Fitting a nanobody to the penicillinase repressor

The surface of the penicillinase repressor that this nanobody covers is made of helices and a neighbouring pair of strands joined by a loop. It offers small polar side chains, aromatic rings and several arginines. All structures and binding effects described here are predicted by computation, and none has been measured.

The target sequence is: MKELHELTKSELEIMKILWQADHDLLLSEILPLIEQKFNKSWKRQTVSTFLSHLIEKGVATSYRKGRYFYYRAIVTEDSYKLNEINNTVNFWCNGSVKNLISALCDQEKLSISQTEKIERILDELDN

The starting nanobody, numbered sequentially along its chain, is: QVQLQESGGGLVQAGGSLRLSCAASGTILKYDDMGWYRQAPGKQREWVAGIGLGGPTSYADFVKGRFTISRDNAKNTVFLQMNSLKPEDTAVYYCNRLGDDDDDDPIPWGKGTQVTVSS

The predicted pose of the binder on its target:
Amino acid sequence: MKELHELTKSELEIMKILWQADHDLLLSEILPLIEQKFNKSWKRQTVSTFLSHLIEKGVATSYRKGRYFYYRAIVTEDSYKLNEINNTVNFWCNGSVKNLISALCDQEKLSISQTEKIERILDELDN
Amino acid sequence: QVQLQESGGGLVQAGGSLRLSCAASGTILKYDDMGWYRQAPGKQREWVAGIGLGGPTSYADFVKGRFTISRDNAKNTVFLQMNSLKPEDTAVYYCNRLGDDDDDDPIPWGKGTQVTVSS
Repeated sequence: MKELHELTKSELEIMKILWQADHDLLLSEILPLIEQKFNKSWKRQTVSTFLSHLIEKGVATSYRKGRYFYYRAIVTEDSYKLNEINNTVNFWCNGSVKNLISALCDQEKLSISQTEKIERILDELDN
Repeated sequence: QVQLQESGGGLVQAGGSLRLSCAASGTILKYDDMGWYRQAPGKQREWVAGIGLGGPTSYADFVKGRFTISRDNAKNTVFLQMNSLKPEDTAVYYCNRLGDDDDDDPIPWGKGTQVTVSS
């Protein structure tokens, strides 16, 4: 399986814009969406620099339509989320989903009854 | 403080070739969609060619097949190789960022470079 490049927070914010759009975007369309969604007043070159890095990382692409260039994601948001979840489980939980769930349950104020139900479900999945 | 400087124009006979250069200071051209434009006397400036992030190129219908846009990131320079030149190509040529009509951060136009094609 090909490992996805790690994205910076700013790069991920641009990817969120691309994933949530209902069409492929011009750079001029991305600028106001960044300000609207993330309250950042980036200059055009700042956004185009991040887009260039995203293209180099293989998660976005550009293409022409007429004289304009459009941008889109080439990795789906769901596949990126799955990769990030798996990396988190592998790094912090030694590859164990049970350990992840147990850590989250310890932080939540679950009743003893709820905790016992979750542990039974997790034990059944291991078998 | 962004400045664009076009060069490489001149007088050439029909059928000849020229290579235009666009050097930039105050910006990094690798991180922009860049284009060439031209303006003949008494006419409006018109788009000629473009090169986008990641390298895709585009050309106006009237120049497709004769011109090639390229970029040298190490020199921070965009080029227009013009072959099979026609008298109709006579104009001042400019480089600038490609954008739509709502660009909030325009780059000032340079002085351009004159291309004159004799018949």

At the outset, CDR1 lies along the target helix bearing Q45 and S48, CDR2 reaches from that helix to the strands, and CDR3 meets target S28, R44 and F69. Each round makes one or two substitutions in the parent sequence, the best binder so far, and is judged against it.

Round 1 makes P56->E in CDR2 and L98->D in CDR3, and their predicted effect is to improve binding. Binder E56 keeps the proline's contacts with target S62 and F69 and adds a hydrogen bond to S62. Binder D98 stays against target F69 but trades a backbone hydrogen bond to R44 for salt bridges with R64 and R67. Elsewhere, CDR2 loses backbone hydrogen bonds, while binder D32 and S58 gain hydrogen bonds to target Q45 and R64, respectively. Acidic groups plausibly suit this arginine-rich patch, though neither substitution can be credited alone. Both are carried forward.

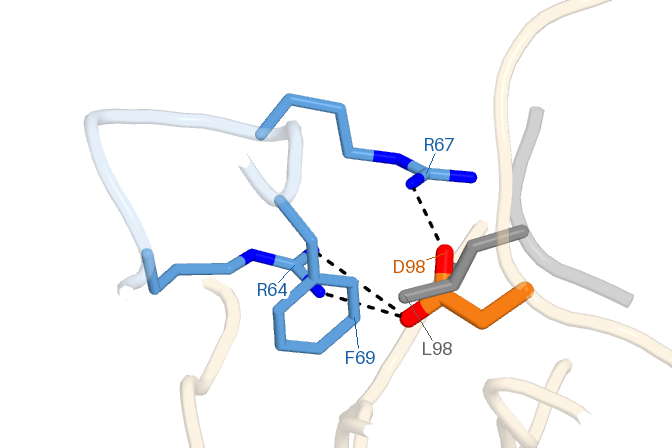
L98->D beside target R64, R67 and F69, with the old side chain in gray, the new one in orange and target residues in blue. Each close-up shows one of several predicted models, with close polar atoms joined by dashes; the text goes by what most predictions agree on, which may be fewer bonds.

Round 2 combines E56->L with D102->E in CDR3, and so edited, the nanobody is expected to bind less strongly. Leucine rests against target Y63 and F69 but cannot supply the hydrogen bond to S62. Binder position 102 loses its faint contact with target S28. The bond from binder D32 to target Q45 also goes, although binder D101 gains a salt bridge with target R44. The lost hydrogen bonds may explain the decline, and the parent sequence stays.

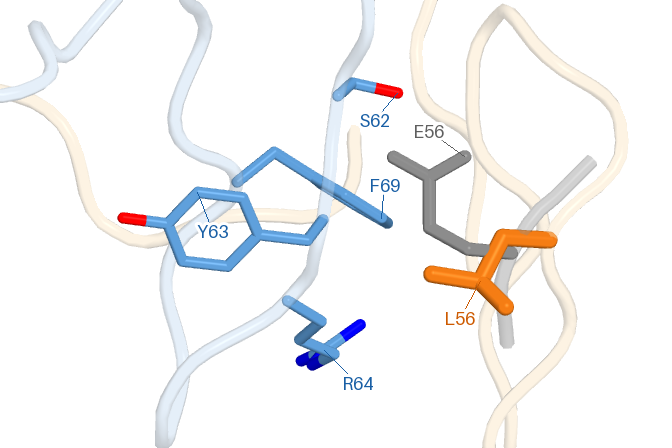
E56->L with target S62, Y63, R64 and F69.

Round 3 tries D32->G in CDR1, for which the computed result is much weaker binding. The aspartate hydrogen-bonds to target Q45, whereas the glycine variant cannot be placed reliably on the target. Glycine removes the bonding group and makes the backbone more flexible, and either change could unsettle the loop. D32 is retained.

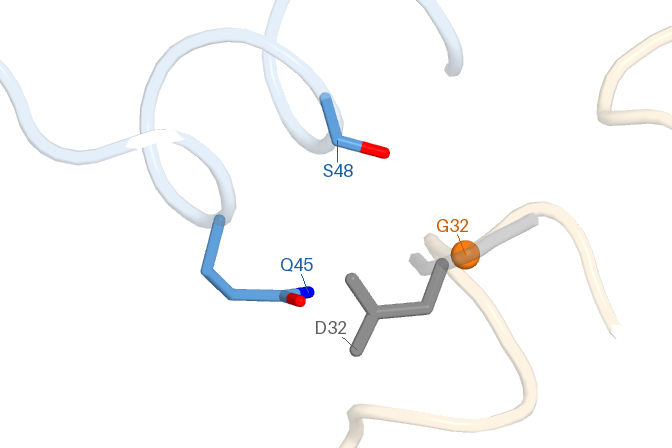
D32->G with target Q45 and S48.

Round 4 pairs R97->G with D105->Y, both in CDR3, and the predicted effect is to reduce binding sharply. In the parent sequence, R97 lies against target R44 despite their like charges, and binder D105 only grazes target K43. Removing the repulsion might seem helpful, yet no convincing complex emerges. The arginine may support the loop, or the bulky tyrosine may disturb it. Both substitutions are discarded.

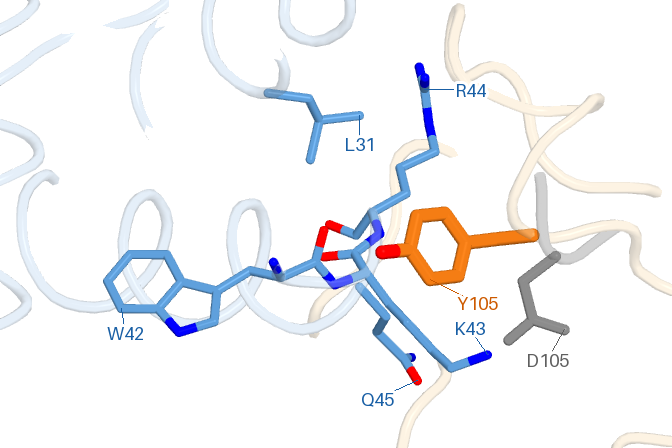
D105->Y, with the variant laid onto the parent's pose, near target W42, K43, R44 and Q45.

Round 5 introduces S58->G in CDR2, after which the nanobody is expected to bind about as strongly. Serine lies against target R64 and hydrogen-bonds to it, while glycine hardly reaches it. A new hydrogen bond from binder Y31 to target H53 may compensate, or the serine's bond may simply be worth little. The parent sequence keeps S58.

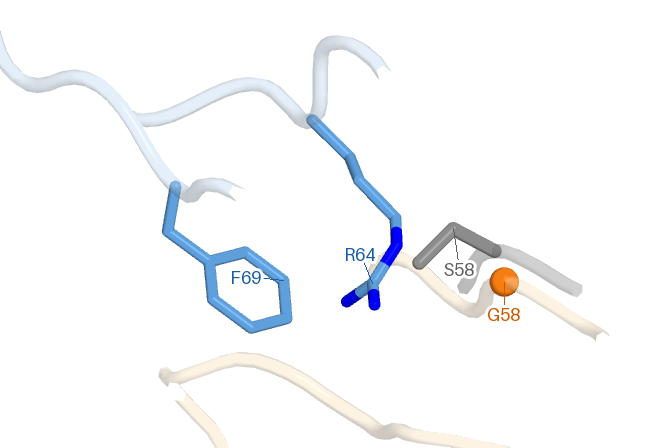
S58->G with target R64 and F69.

Round 6 tests D104->F in CDR3, and computed binding is essentially unaltered. The aspartate has no lasting partner, whereas the phenylalanine settles against target S28. A small polar serine offers a ring little hydrophobic surface, which may be why the added contact brings no clear gain. The substitution is not kept.

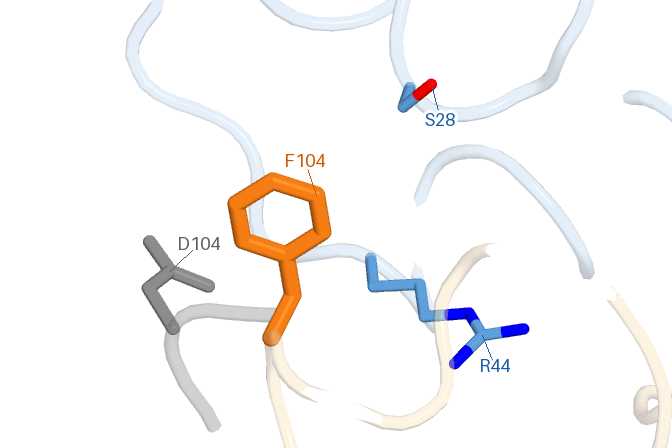
D104->F with target S28 and R44.

Round 7 makes T27->I in CDR1, which does essentially nothing to predicted binding. Threonine hydrogen-bonds to target Q45, and isoleucine, similarly branched but nonpolar, leans on the same residue. The two kinds of contact appear roughly interchangeable here, and T27 stays.

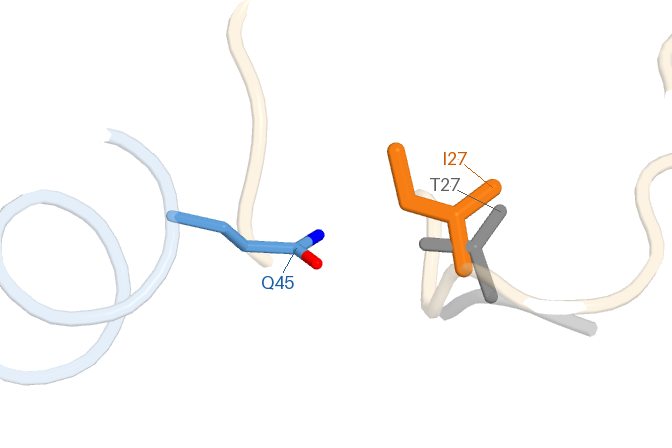
T27->I with target Q45.

Round 8 places L53->P in CDR2, and with this substitution the nanobody is expected to bind far less strongly. Leucine nestles among target S48, L51 and Y71, where helix meets strand. The proline variant has no dependable binding position. Proline probably fills this space poorly, and its rigid ring may also distort the loop. L53 is retained.

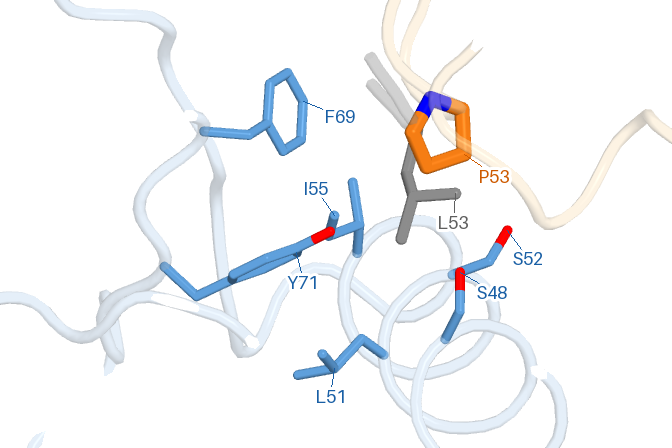
L53->P with target S48, L51, S52, I55, F69 and Y71.

Round 9 tries D98->Y, and the computed result is tighter binding. The aspartate's salt bridges with target R64 and R67 give way to a ring that lies against R67, Y68 and F69, with a hydrogen bond to the R67 backbone. Binder S58 shifts its own hydrogen bond from target R64 to that backbone and now touches F69. Binder D101 meets target S28, while binder I28 and W47 lose contacts with target Q45 and R64, respectively. Broad contact with this aromatic patch seems to outweigh charge pairing, which must compete with water. Y98 enters the parent sequence alongside E56.

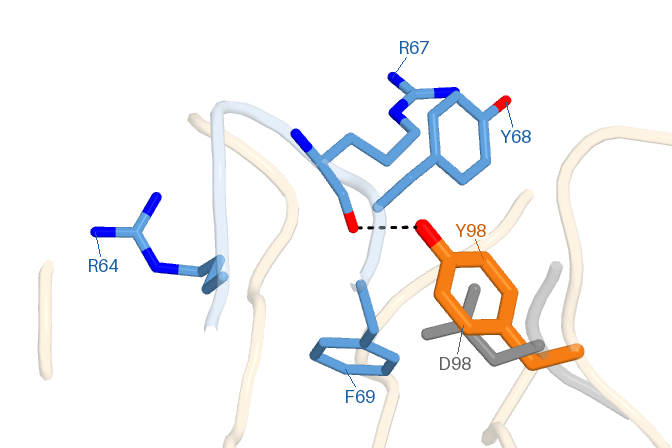
D98->Y with target R64, R67, Y68 and F69.

Round 10 makes I51->V in CDR2, with essentially no effect on predicted binding. Both side chains only brush target F69, so trimming one carbon presumably changes little at the interface. The parent sequence keeps I51.

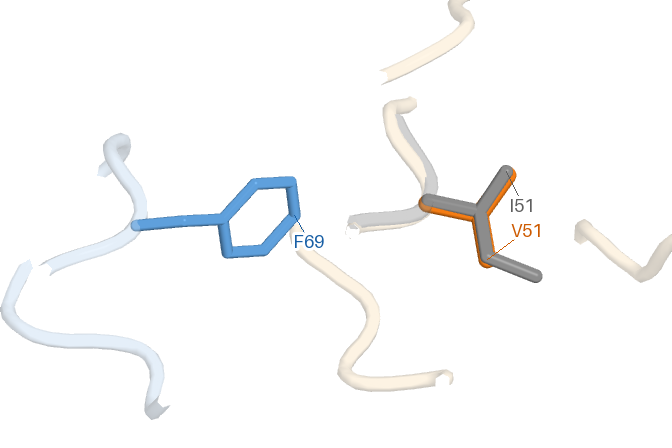
I51->V with target F69.

Round 11 introduces Y98->R, and the edited nanobody is expected to bind much less strongly. The tyrosine's fit against target R67, Y68 and F69 is lost, and no trustworthy arrangement replaces it. Leucine, aspartate and tyrosine are all accommodated at this position, so a likely cause is the positive charge brought near target R64 and R67. Y98 stays.

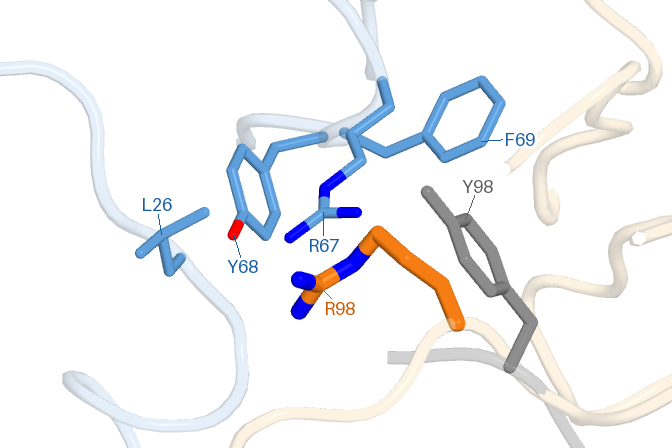
Y98->R with target L26, R67, Y68 and F69.

Round 12 combines D32->P with L53->R, and computed binding is far weaker. The pair removes both the aspartate that bonds to target Q45 and the leucine seated against target S48, L51 and Y71. The resulting complex is too uncertain for new contacts to be read. Each position has already proved sensitive on its own, so either substitution could be responsible, and neither is kept.

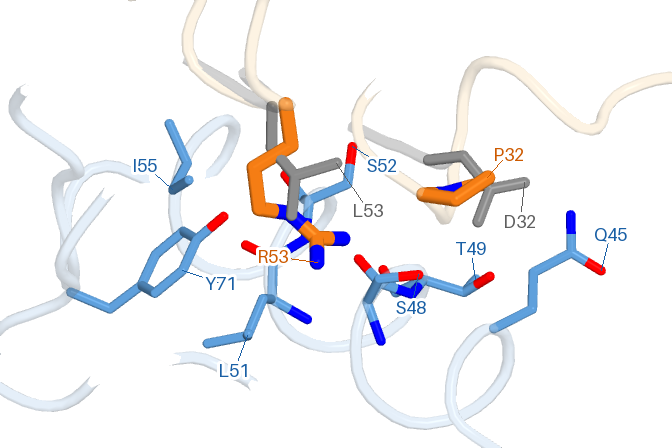
L53->R and D32->P, with the variant laid onto the parent's pose, near target Q45, S48, L51 and Y71.

Round 13 pairs Y31->F in CDR1 with D102->N, and the predicted effect is to reduce binding. Phenylalanine preserves the backbone hydrogen bond to target S48 and the contacts with T49 and S52, but lacks the hydroxyl that bonds to target H53 in the current parent. Binder position 102 has no stable partner before or after. The missing hydroxyl is therefore the likelier cause, although this round does not isolate it. The parent sequence is unchanged.

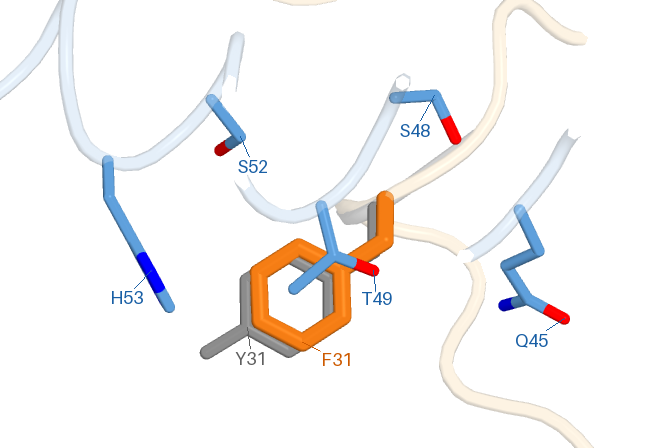
Y31->F with target Q45, S48, T49, S52 and H53.

Round 14 makes E56->L alone, now with binder Y98 present, and the nanobody is expected to bind far less strongly. Leucine keeps the contacts with target Y63 and F69 but loses S62, and binder S58 no longer bonds to the backbone of target R67. New contacts from binder I28 to target Q45 and from binder D103 to target R44 do not make up the difference. Together with round 2, this suggests that the strand surface prefers the polar, acidic glutamate, which is retained.

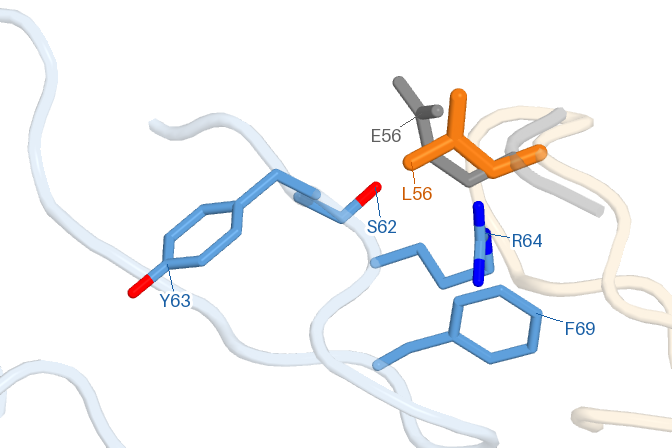
E56->L with target S62, Y63, R64 and F69.

Round 15 tests D33->P in CDR1, and the computed result is tighter binding. Aspartate touches target F69 and hydrogen-bonds to Y71, whereas proline only skims S48, F69 and Y71. The contacts do not explain the gain. Proline may hold the loop in a useful shape or spare the cost of partly burying a charge. P33 is carried forward.

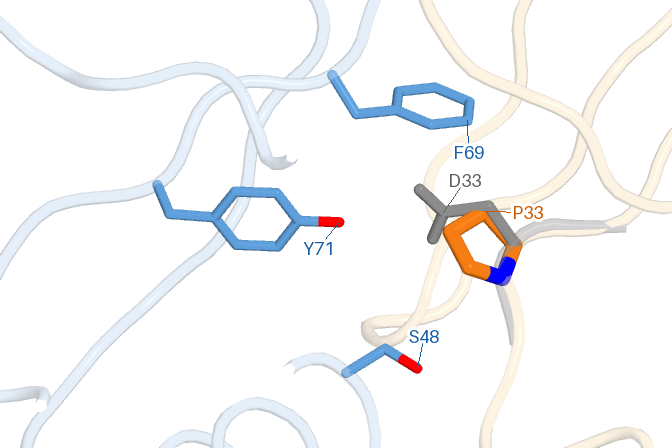
D33->P with target S48, F69 and Y71.

The best design is the product of round 15. It differs from the start by D33->P, P56->E and L98->Y, has a confidently modelled interface and is predicted to bind much more strongly.

Its sequence is: QVQLQESGGGLVQAGGSLRLSCAASGTILKYDPMGWYRQAPGKQREWVAGIGLGGETSYADFVKGRFTISRDNAKNTVFLQMNSLKPEDTAVYYCNRYGDDDDDDPIPWGKGTQVTVSS

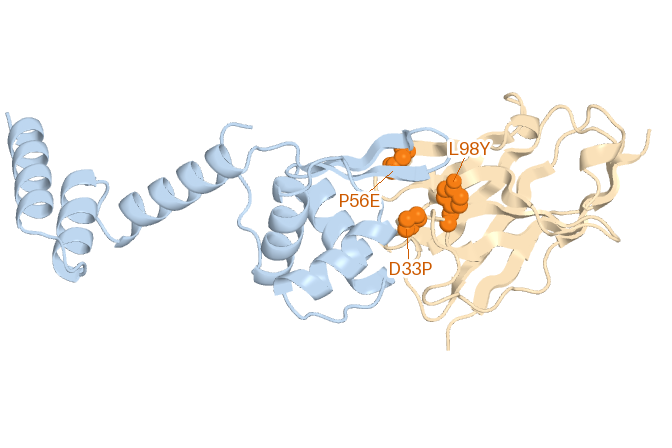
The whole final complex, with the target in pale blue, the binder in pale orange and the side chains that differ from the start as orange spheres.

Against this target, the predictions favor a binder that holds both the helix and the strands. On the helix side, they favor aspartate at binder position 32 to bond with target Q45, leucine at 53 to fill the space by target S48, L51 and Y71, and probably tyrosine at 31. On the strand side, they favor glutamate at binder position 56 beside target S62, and tyrosine at 98 against target R67, Y68 and F69. Between these regions, proline is preferred to aspartate at binder position 33.

Binder positions 27, 51, 58 and 104 tolerate the substitutions tried without a predicted gain. The changes to avoid in the binder are glycine at 32, proline at 53, leucine at 56 and arginine at 98, along with the pairs R97->G with D105->Y, D32->P with L53->R, and Y31->F with D102->N.